Biochemist: Which surface of bacterial peptide deformylase does this nanobody cover? Here are the sequences, each numbered sequentially along its chain.

Target: MYLIHRPSERYPQAPEMDPTLMINPSFEPLSETQEKDWEGCLSIPGIRAKVPRYTQIKVSYTDTLGKLVEQTLDGFVARVFQHEYDHLDGLVYLDRVENNRDIISEQEFAKE

Starting nanobody: EVQLVESGGGLVQAGGSLRLSCVASGITILGDYIAWYRQPPGNERDWVATIDRKSTDYADSVKGRFTVSRDNAKNTLYLQMNSLEPEDTATYYCWDYMYEIWGQGTLVTVSS

Predicted complex (target, then binder):
Amino acid sequence: MYLIHRPSERYPQAPEMDPTLMINPSFEPLSETQEKDWEGCLSIPGIRAKVPRYTQIKVSYTDTLGKLVEQTLDGFVARVFQHEYDHLDGLVYLDRVENNRDIISEQEFAKE
Amino acid sequence: EVQLVESGGGLVQAGGSLRLSCVASGITILGDYIAWYRQPPGNERDWVATIDRKSTDYADSVKGRFTVSRDNAKNTLYLQMNSLEPEDTATYYCWDYMYEIWGQGTLVTVSS
């Protein structure tokens, strides 16, 4: 059983930001469009990296009541989902970095 | 150690103003997707506002009254609250979406 913290569907109207328990989560890209943006992880202190992620995804999971849920995520929310989904496969964001130059220290990130 | 610390809460009369601060340590919040949430007494946590590198977004209930800003040199997020009403009474929290961490909160009480 996986716990993936999902931001609420944030922009329609004052949505709540509650942790969501996602059982057997999966996703598929809704387009081939990817963006690189900065990521970090508490388990890898002192480092940030630009990571390519799909900009739009369709997620599927089972909720705590055994109901199948499907929803579309985009933008940063989609990035966070993909970041956390990789952890289920033993991957961290550094495994997705395309170029070593996309990795910087937290100290250098602070100067951006 | 990574943490977010809110401050600036207090007692204020209706129609008044407060500025809240969220100071980050152990991480740089520059460019992070950061939000303000609030929890009214006896109620669930509600989204208030979000800021990223290029944009801000607000719950309808606070649009035109609340403003989020960032001081990157101080690693600090601000929430300027104007025209406060008793229904704005809550504990206010900041949230970093990438690291998935909350601050401890700061209490705002708006008296009639």

Structural biologist: It covers the target's E39–L42 stretch, R48 on a strand, and helices carrying F76, E106 and F109, mostly through CDR1 and CDR3. All structures and outcomes here are computed, with each edit's effect inferred from a predicted interface rather than measured.

Biochemist: The starting design is our reference. What does R53→I + Y99→R do?

Structural biologist: It comes out far behind in the prediction. In the reference, CDR2's R53 forms a salt bridge with the target's D37, while CDR3's Y99 lies against G40, C41, L42 and R48, hydrogen-bonding to the last. The variant has no reliable placement. An arginine beside R48 could be repelled, but either edit might be responsible.

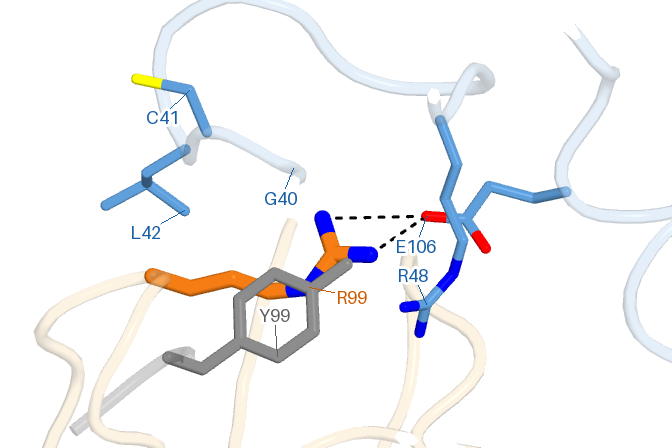
Y99→R near the target's G40, C41, L42 and R48, with the old side chain gray, the new one orange and target residues blue. Here and below, any dashes link polar atoms that lie close in one sampled model; a bond that most other predictions lack is treated as absent in the text.

Biochemist: And Y33→K + M98→L + Y99→W?

Structural biologist: Predicted binding is greatly reduced. The binder's Y33 and M98 both rest on the target's F76, with M98 also touching E39. Adding charge, branching and bulk together leaves the binder's position uncertain, so I can't separate their effects.

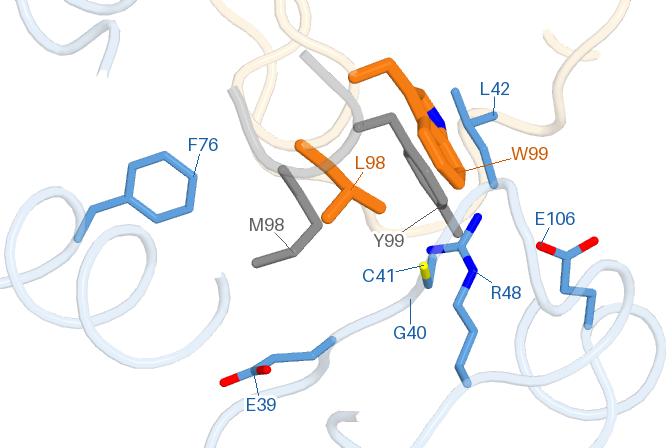
Y99→W + M98→L near the target's E39, L42, R48 and F76.

Biochemist: What about L30→Q + Y99→M?

Structural biologist: That ranks better and becomes the reference. In CDR1, Q30 hydrogen-bonds to the backbone of the target's E112, where leucine only packed. M99 keeps G40, C41 and L42 but gives up the bond to R48. The binder shifts, bringing M98 against the target's R79 and H83. Flexible methionine may settle in more easily, though this round can't apportion credit.

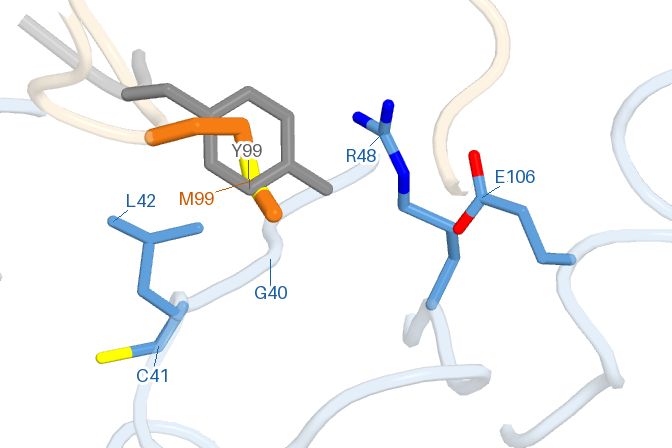
Y99→M beside the target's G40, C41, L42 and R48.

Biochemist: Next is Y33→H, in CDR1.

Structural biologist: It is predicted to improve binding, so we carry it forward. Histidine packs against the target's F76 as tyrosine did, and the pose moves. A smaller ring may fit more comfortably, but the contacts don't explain the gain.

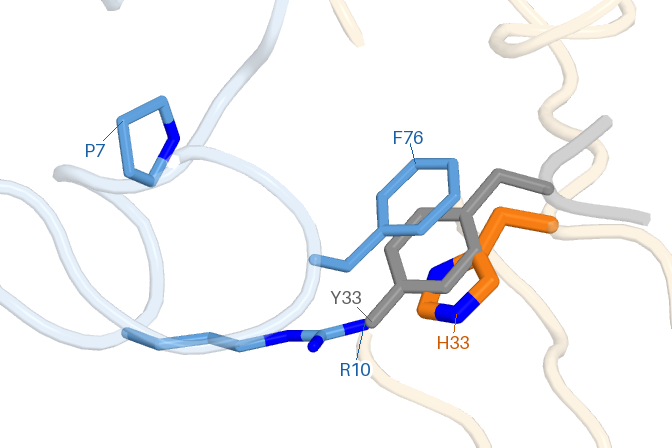
Y33→H near the target's P7, R10 and F76.

Biochemist: How does D32→S + M98→N + I101→L fare?

Structural biologist: It is predicted to destabilize the complex severely. Serine cannot reproduce D32's salt bridge with the target's R48, asparagine is shorter and more polar than M98, and leucine reshapes the side chain touching the target's L42. No dependable pose emerges to distinguish these.

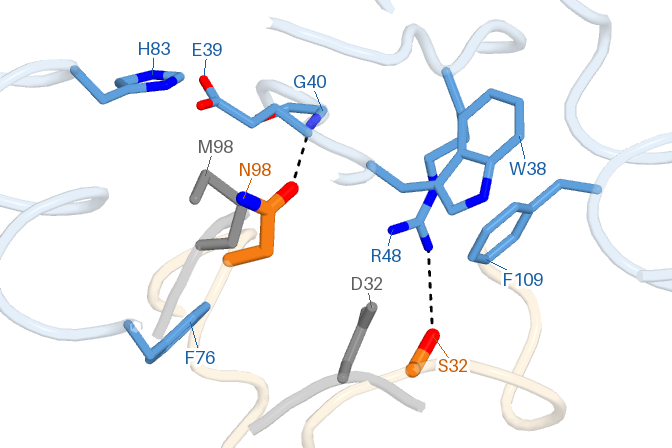
M98→N + D32→S near the target's E39, R48, F76 and H83.

Biochemist: And I27→E alone?

Structural biologist: It ranks far worse. CDR1's I27 only grazes the target's R48 and E106, yet with glutamate the model finds no convincing arrangement. The charge may be repelled by E106, or isoleucine may support the loop's shape.

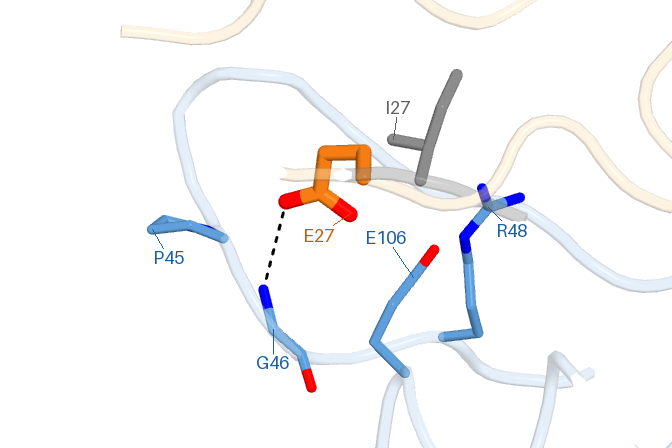
I27→E near the target's R48 and E106.

Biochemist: What happens with R53→P + E100→D?

Structural biologist: Predicted binding is essentially unchanged, and the reference stays. The binder loses its salt bridge to the target's D37, but also E100's unfavorable closeness to the target's E84. Neither new residue makes lasting contact. Unless these effects cancel, the bridge is dispensable, which casts suspicion on Y99→R in the opening round.

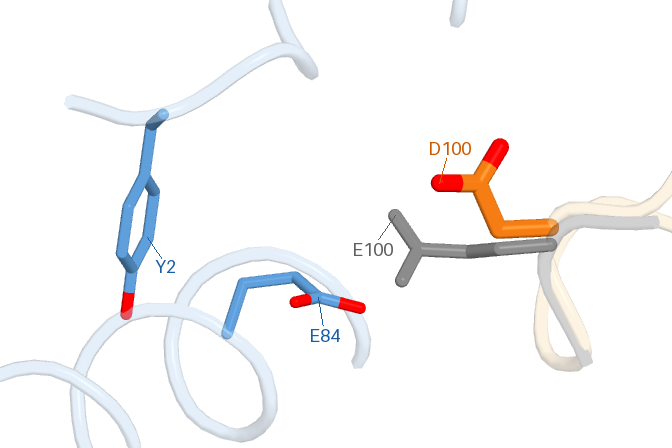
E100→D near the target's Y2 and E84.

Biochemist: Then G31→H, in CDR1?

Structural biologist: This comes out ahead in the prediction and is the new reference. Glycine had no steady partner, whereas histidine lies against the target's F109 and E112 and hydrogen-bonds to E112's backbone. The binder's M99 also reaches R48. A ring with polar nitrogens plausibly suits this mix of aromatic surface and exposed backbone.

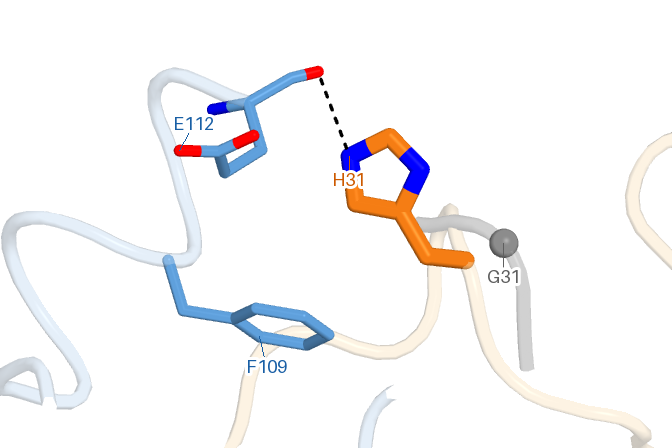
G31→H beside the target's F109 and E112.

Biochemist: Does T28→Y change anything?

Structural biologist: It ranks about level, so threonine stays. Both residues hydrogen-bond through their backbone to the target's R48 and E106, which needs no particular side chain. Tyrosine keeps contact with A110 and trades F109 for E106, apparently an even exchange.

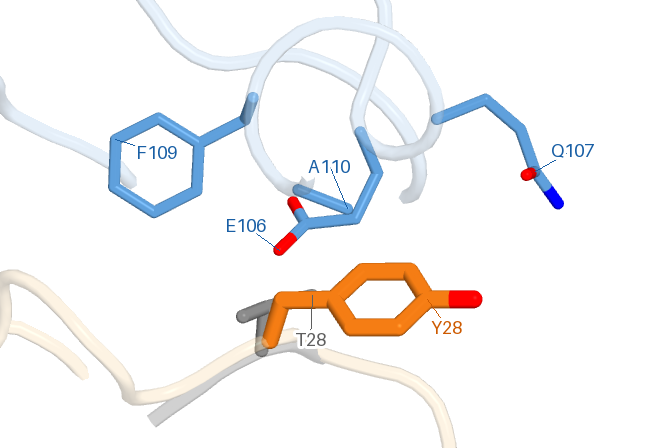
T28→Y near the target's E106, F109 and A110.

Biochemist: And nearby, G26→N?

Structural biologist: Predicted binding holds steady, and the edit is not kept. Asparagine, like glycine, merely brushes the target's E106. A hydrogen bond appears between the framework's Y37 and the target's D18, without evident benefit.

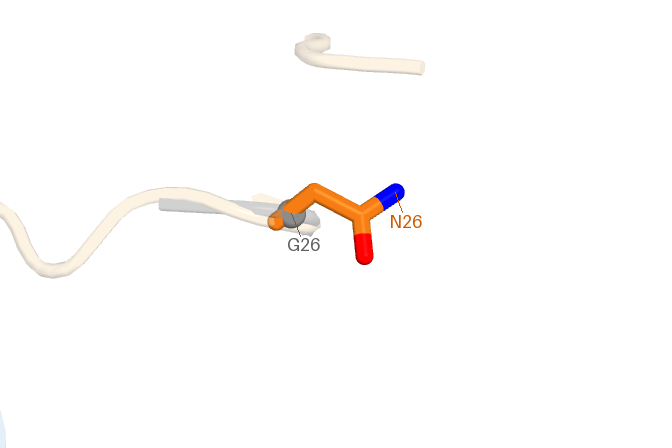
G26→N, with no target residue close enough to be drawn.

Biochemist: Back in CDR3, what about M98→V?

Structural biologist: The ranking hardly moves, so methionine remains. It touches the target's E39, R79 and H83; the shorter valine keeps E39 and meets F76 instead, while the framework's W47 gains the target's R6. Methionine's reach seems optional.

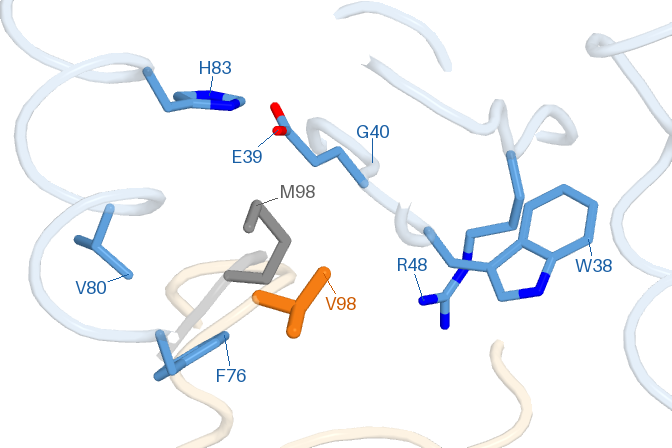
M98→V near the target's E39, F76 and H83.

Biochemist: What if we restore tyrosine with M99→Y?

Structural biologist: That is predicted to impair binding. Tyrosine covers the same target residues and regains its hydrogen bond to R48, but the binder shifts. Its I27, W47 and Y97 lose the target's E106, P7 and H5, respectively. The ring seems to gain a local bond at the expense of the wider fit, so we keep methionine.

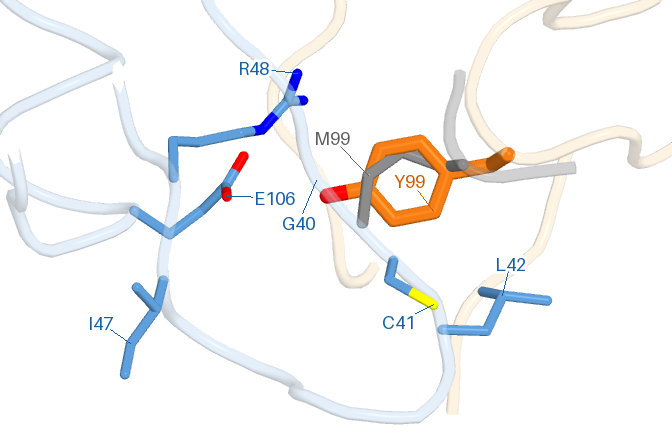
M99→Y beside the target's G40, C41, L42 and R48.

Biochemist: How about G26→L + Y97→W + M98→N?

Structural biologist: Together they come out about even in the prediction and are set aside. L26 still only skims the target's E106. At the binder's position 97, tryptophan keeps the target's F76 but swaps H5 and R6 for A14 and M17. N98 touches F76 in place of methionine's partners, and the pose shifts. So asparagine can be accommodated, at least in this company.

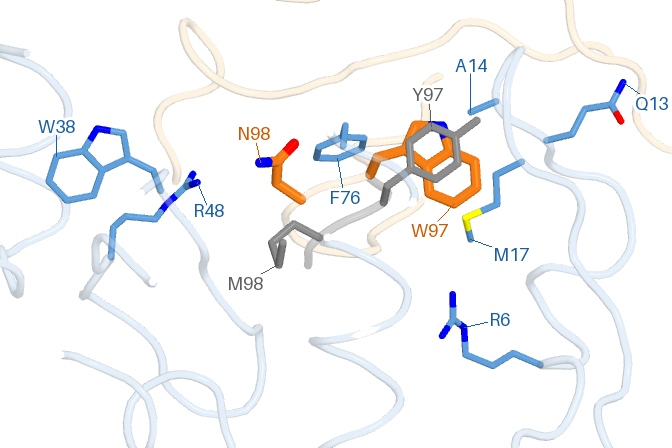
M98→N + Y97→W near the target's R6, A14, M17 and F76.

Biochemist: And I101→L by itself?

Structural biologist: Predicted binding is much the same, and the reference stands. Either hydrophobic isomer rests on the target's L42, though the binder's M99 loses R48. With both this edit and M98→N tolerated in other settings, D32→S becomes the likeliest cause of that earlier triple's collapse, although it is never tested alone.

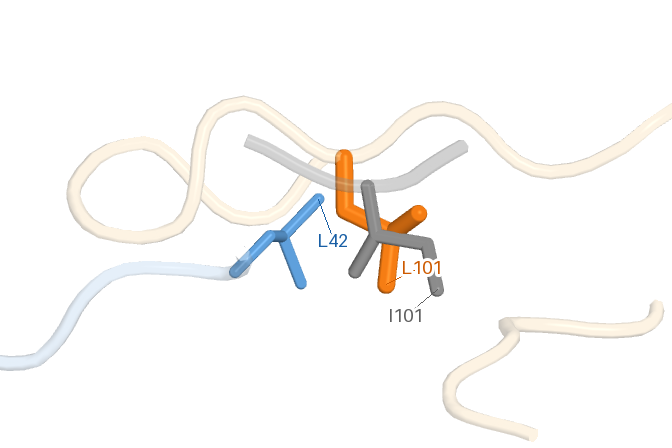
I101→L beside the target's L42.

Biochemist: What does the charge reversal E100→K do?

Structural biologist: It ranks neither better nor worse and is left out. Lysine replaces the like-charge encounter with a salt bridge to the target's E84. However, the binder moves, and its W47 and M99 lose the target's P7 and R48. Those losses may offset the new pairing.

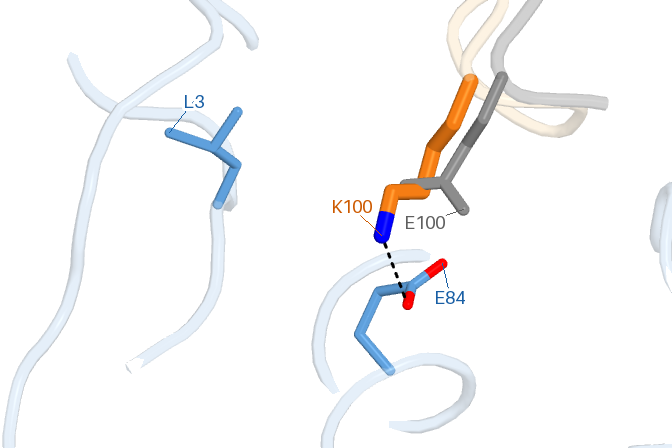
E100→K near the target's L3 and E84.

Biochemist: And M99→E?

Structural biologist: It falls far behind in the prediction. Glutamate forms a salt bridge with the target's R48 and hydrogen-bonds to the backbone of C41 and L42, but methionine's packing on L42 and R48 disappears, as does W47's on the target's P7. Stripping water from a carboxylate probably costs more than those bonds repay.

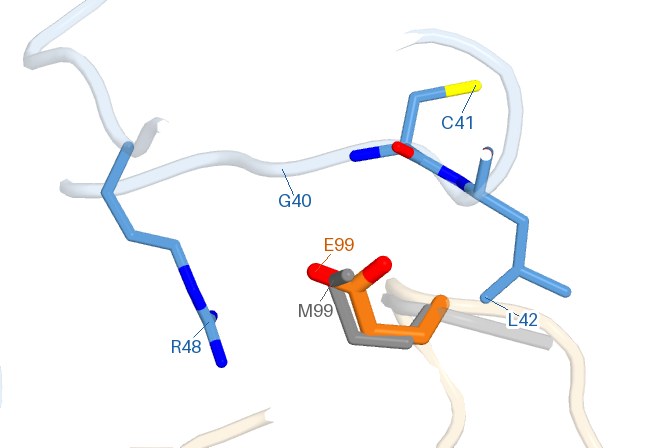
M99→E beside the target's G40, C41, L42 and R48.

Biochemist: What about T28→Y + Q30→G + D52→E?

Structural biologist: This combination is predicted to stabilize the complex and becomes the reference. Y28 retains the backbone bonds to the target's R48 and E106 and the packing on F109 and A110. Glycine drops Q30's hydrogen bond, which by now goes to A110's backbone, while the binder's H31 gains one to F109's backbone. CDR2's position 52 has no steady contact either way. Glycine might let CDR1 settle differently, but T28→Y alone was neutral and the other two aren't isolated.

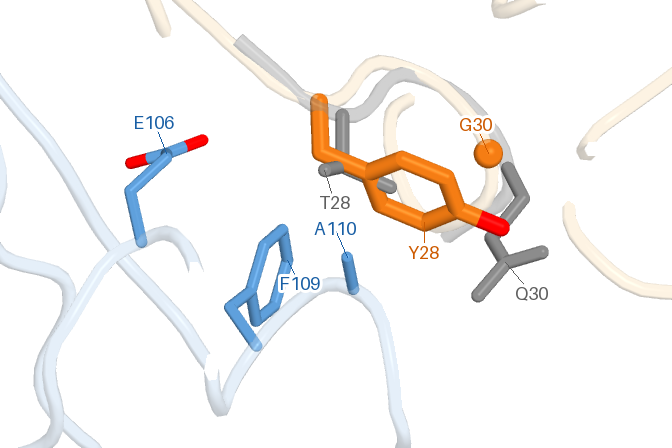
T28→Y + Q30→G near the target's E106, F109 and A110.

Biochemist: Which design is best overall?

Structural biologist: That one. It carries T28→Y + L30→G + G31→H + Y33→H + D52→E + Y99→M, ranks far better than the start, and has a confidently predicted interface.

Final nanobody: EVQLVESGGGLVQAGGSLRLSCVASGIYIGHDHIAWYRQPPGNERDWVATIERKSTDYADSVKGRFTVSRDNAKNTLYLQMNSLEPEDTATYYCWDYMMEIWGQGTLVTVSS

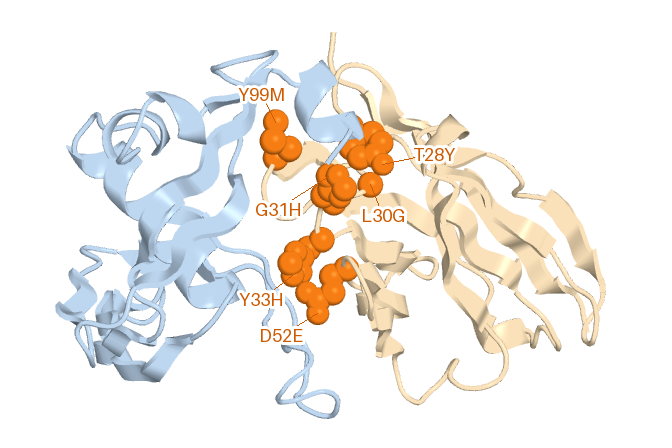
The whole final complex, with the target pale blue, the binder pale orange and side chains that differ from the start as orange spheres.

Biochemist: So what does this target want from a binder?

Structural biologist: The predictions favor a flexible, uncharged side chain, methionine, at binder position 99, against the target's G40–L42 and R48. In CDR1 they favor histidine at 31 against F109 and E112, and histidine at 33 against F76. Position 28 contributes backbone bonds to R48 and E106, and D32's salt bridge with R48 looks worth preserving.

Y97 and M98 complete the packing around the target's F76 but tolerate some substitution. Either isoleucine or leucine serves at binder position 101, and positions 26 and 100 seem permissive.

The predictions argue against glutamate at binder positions 27 and 99, against tyrosine at 99, and less certainly against arginine or tryptophan there. On this surface, an added hydrogen bond or salt bridge is not expected to help if the surrounding packing is lost.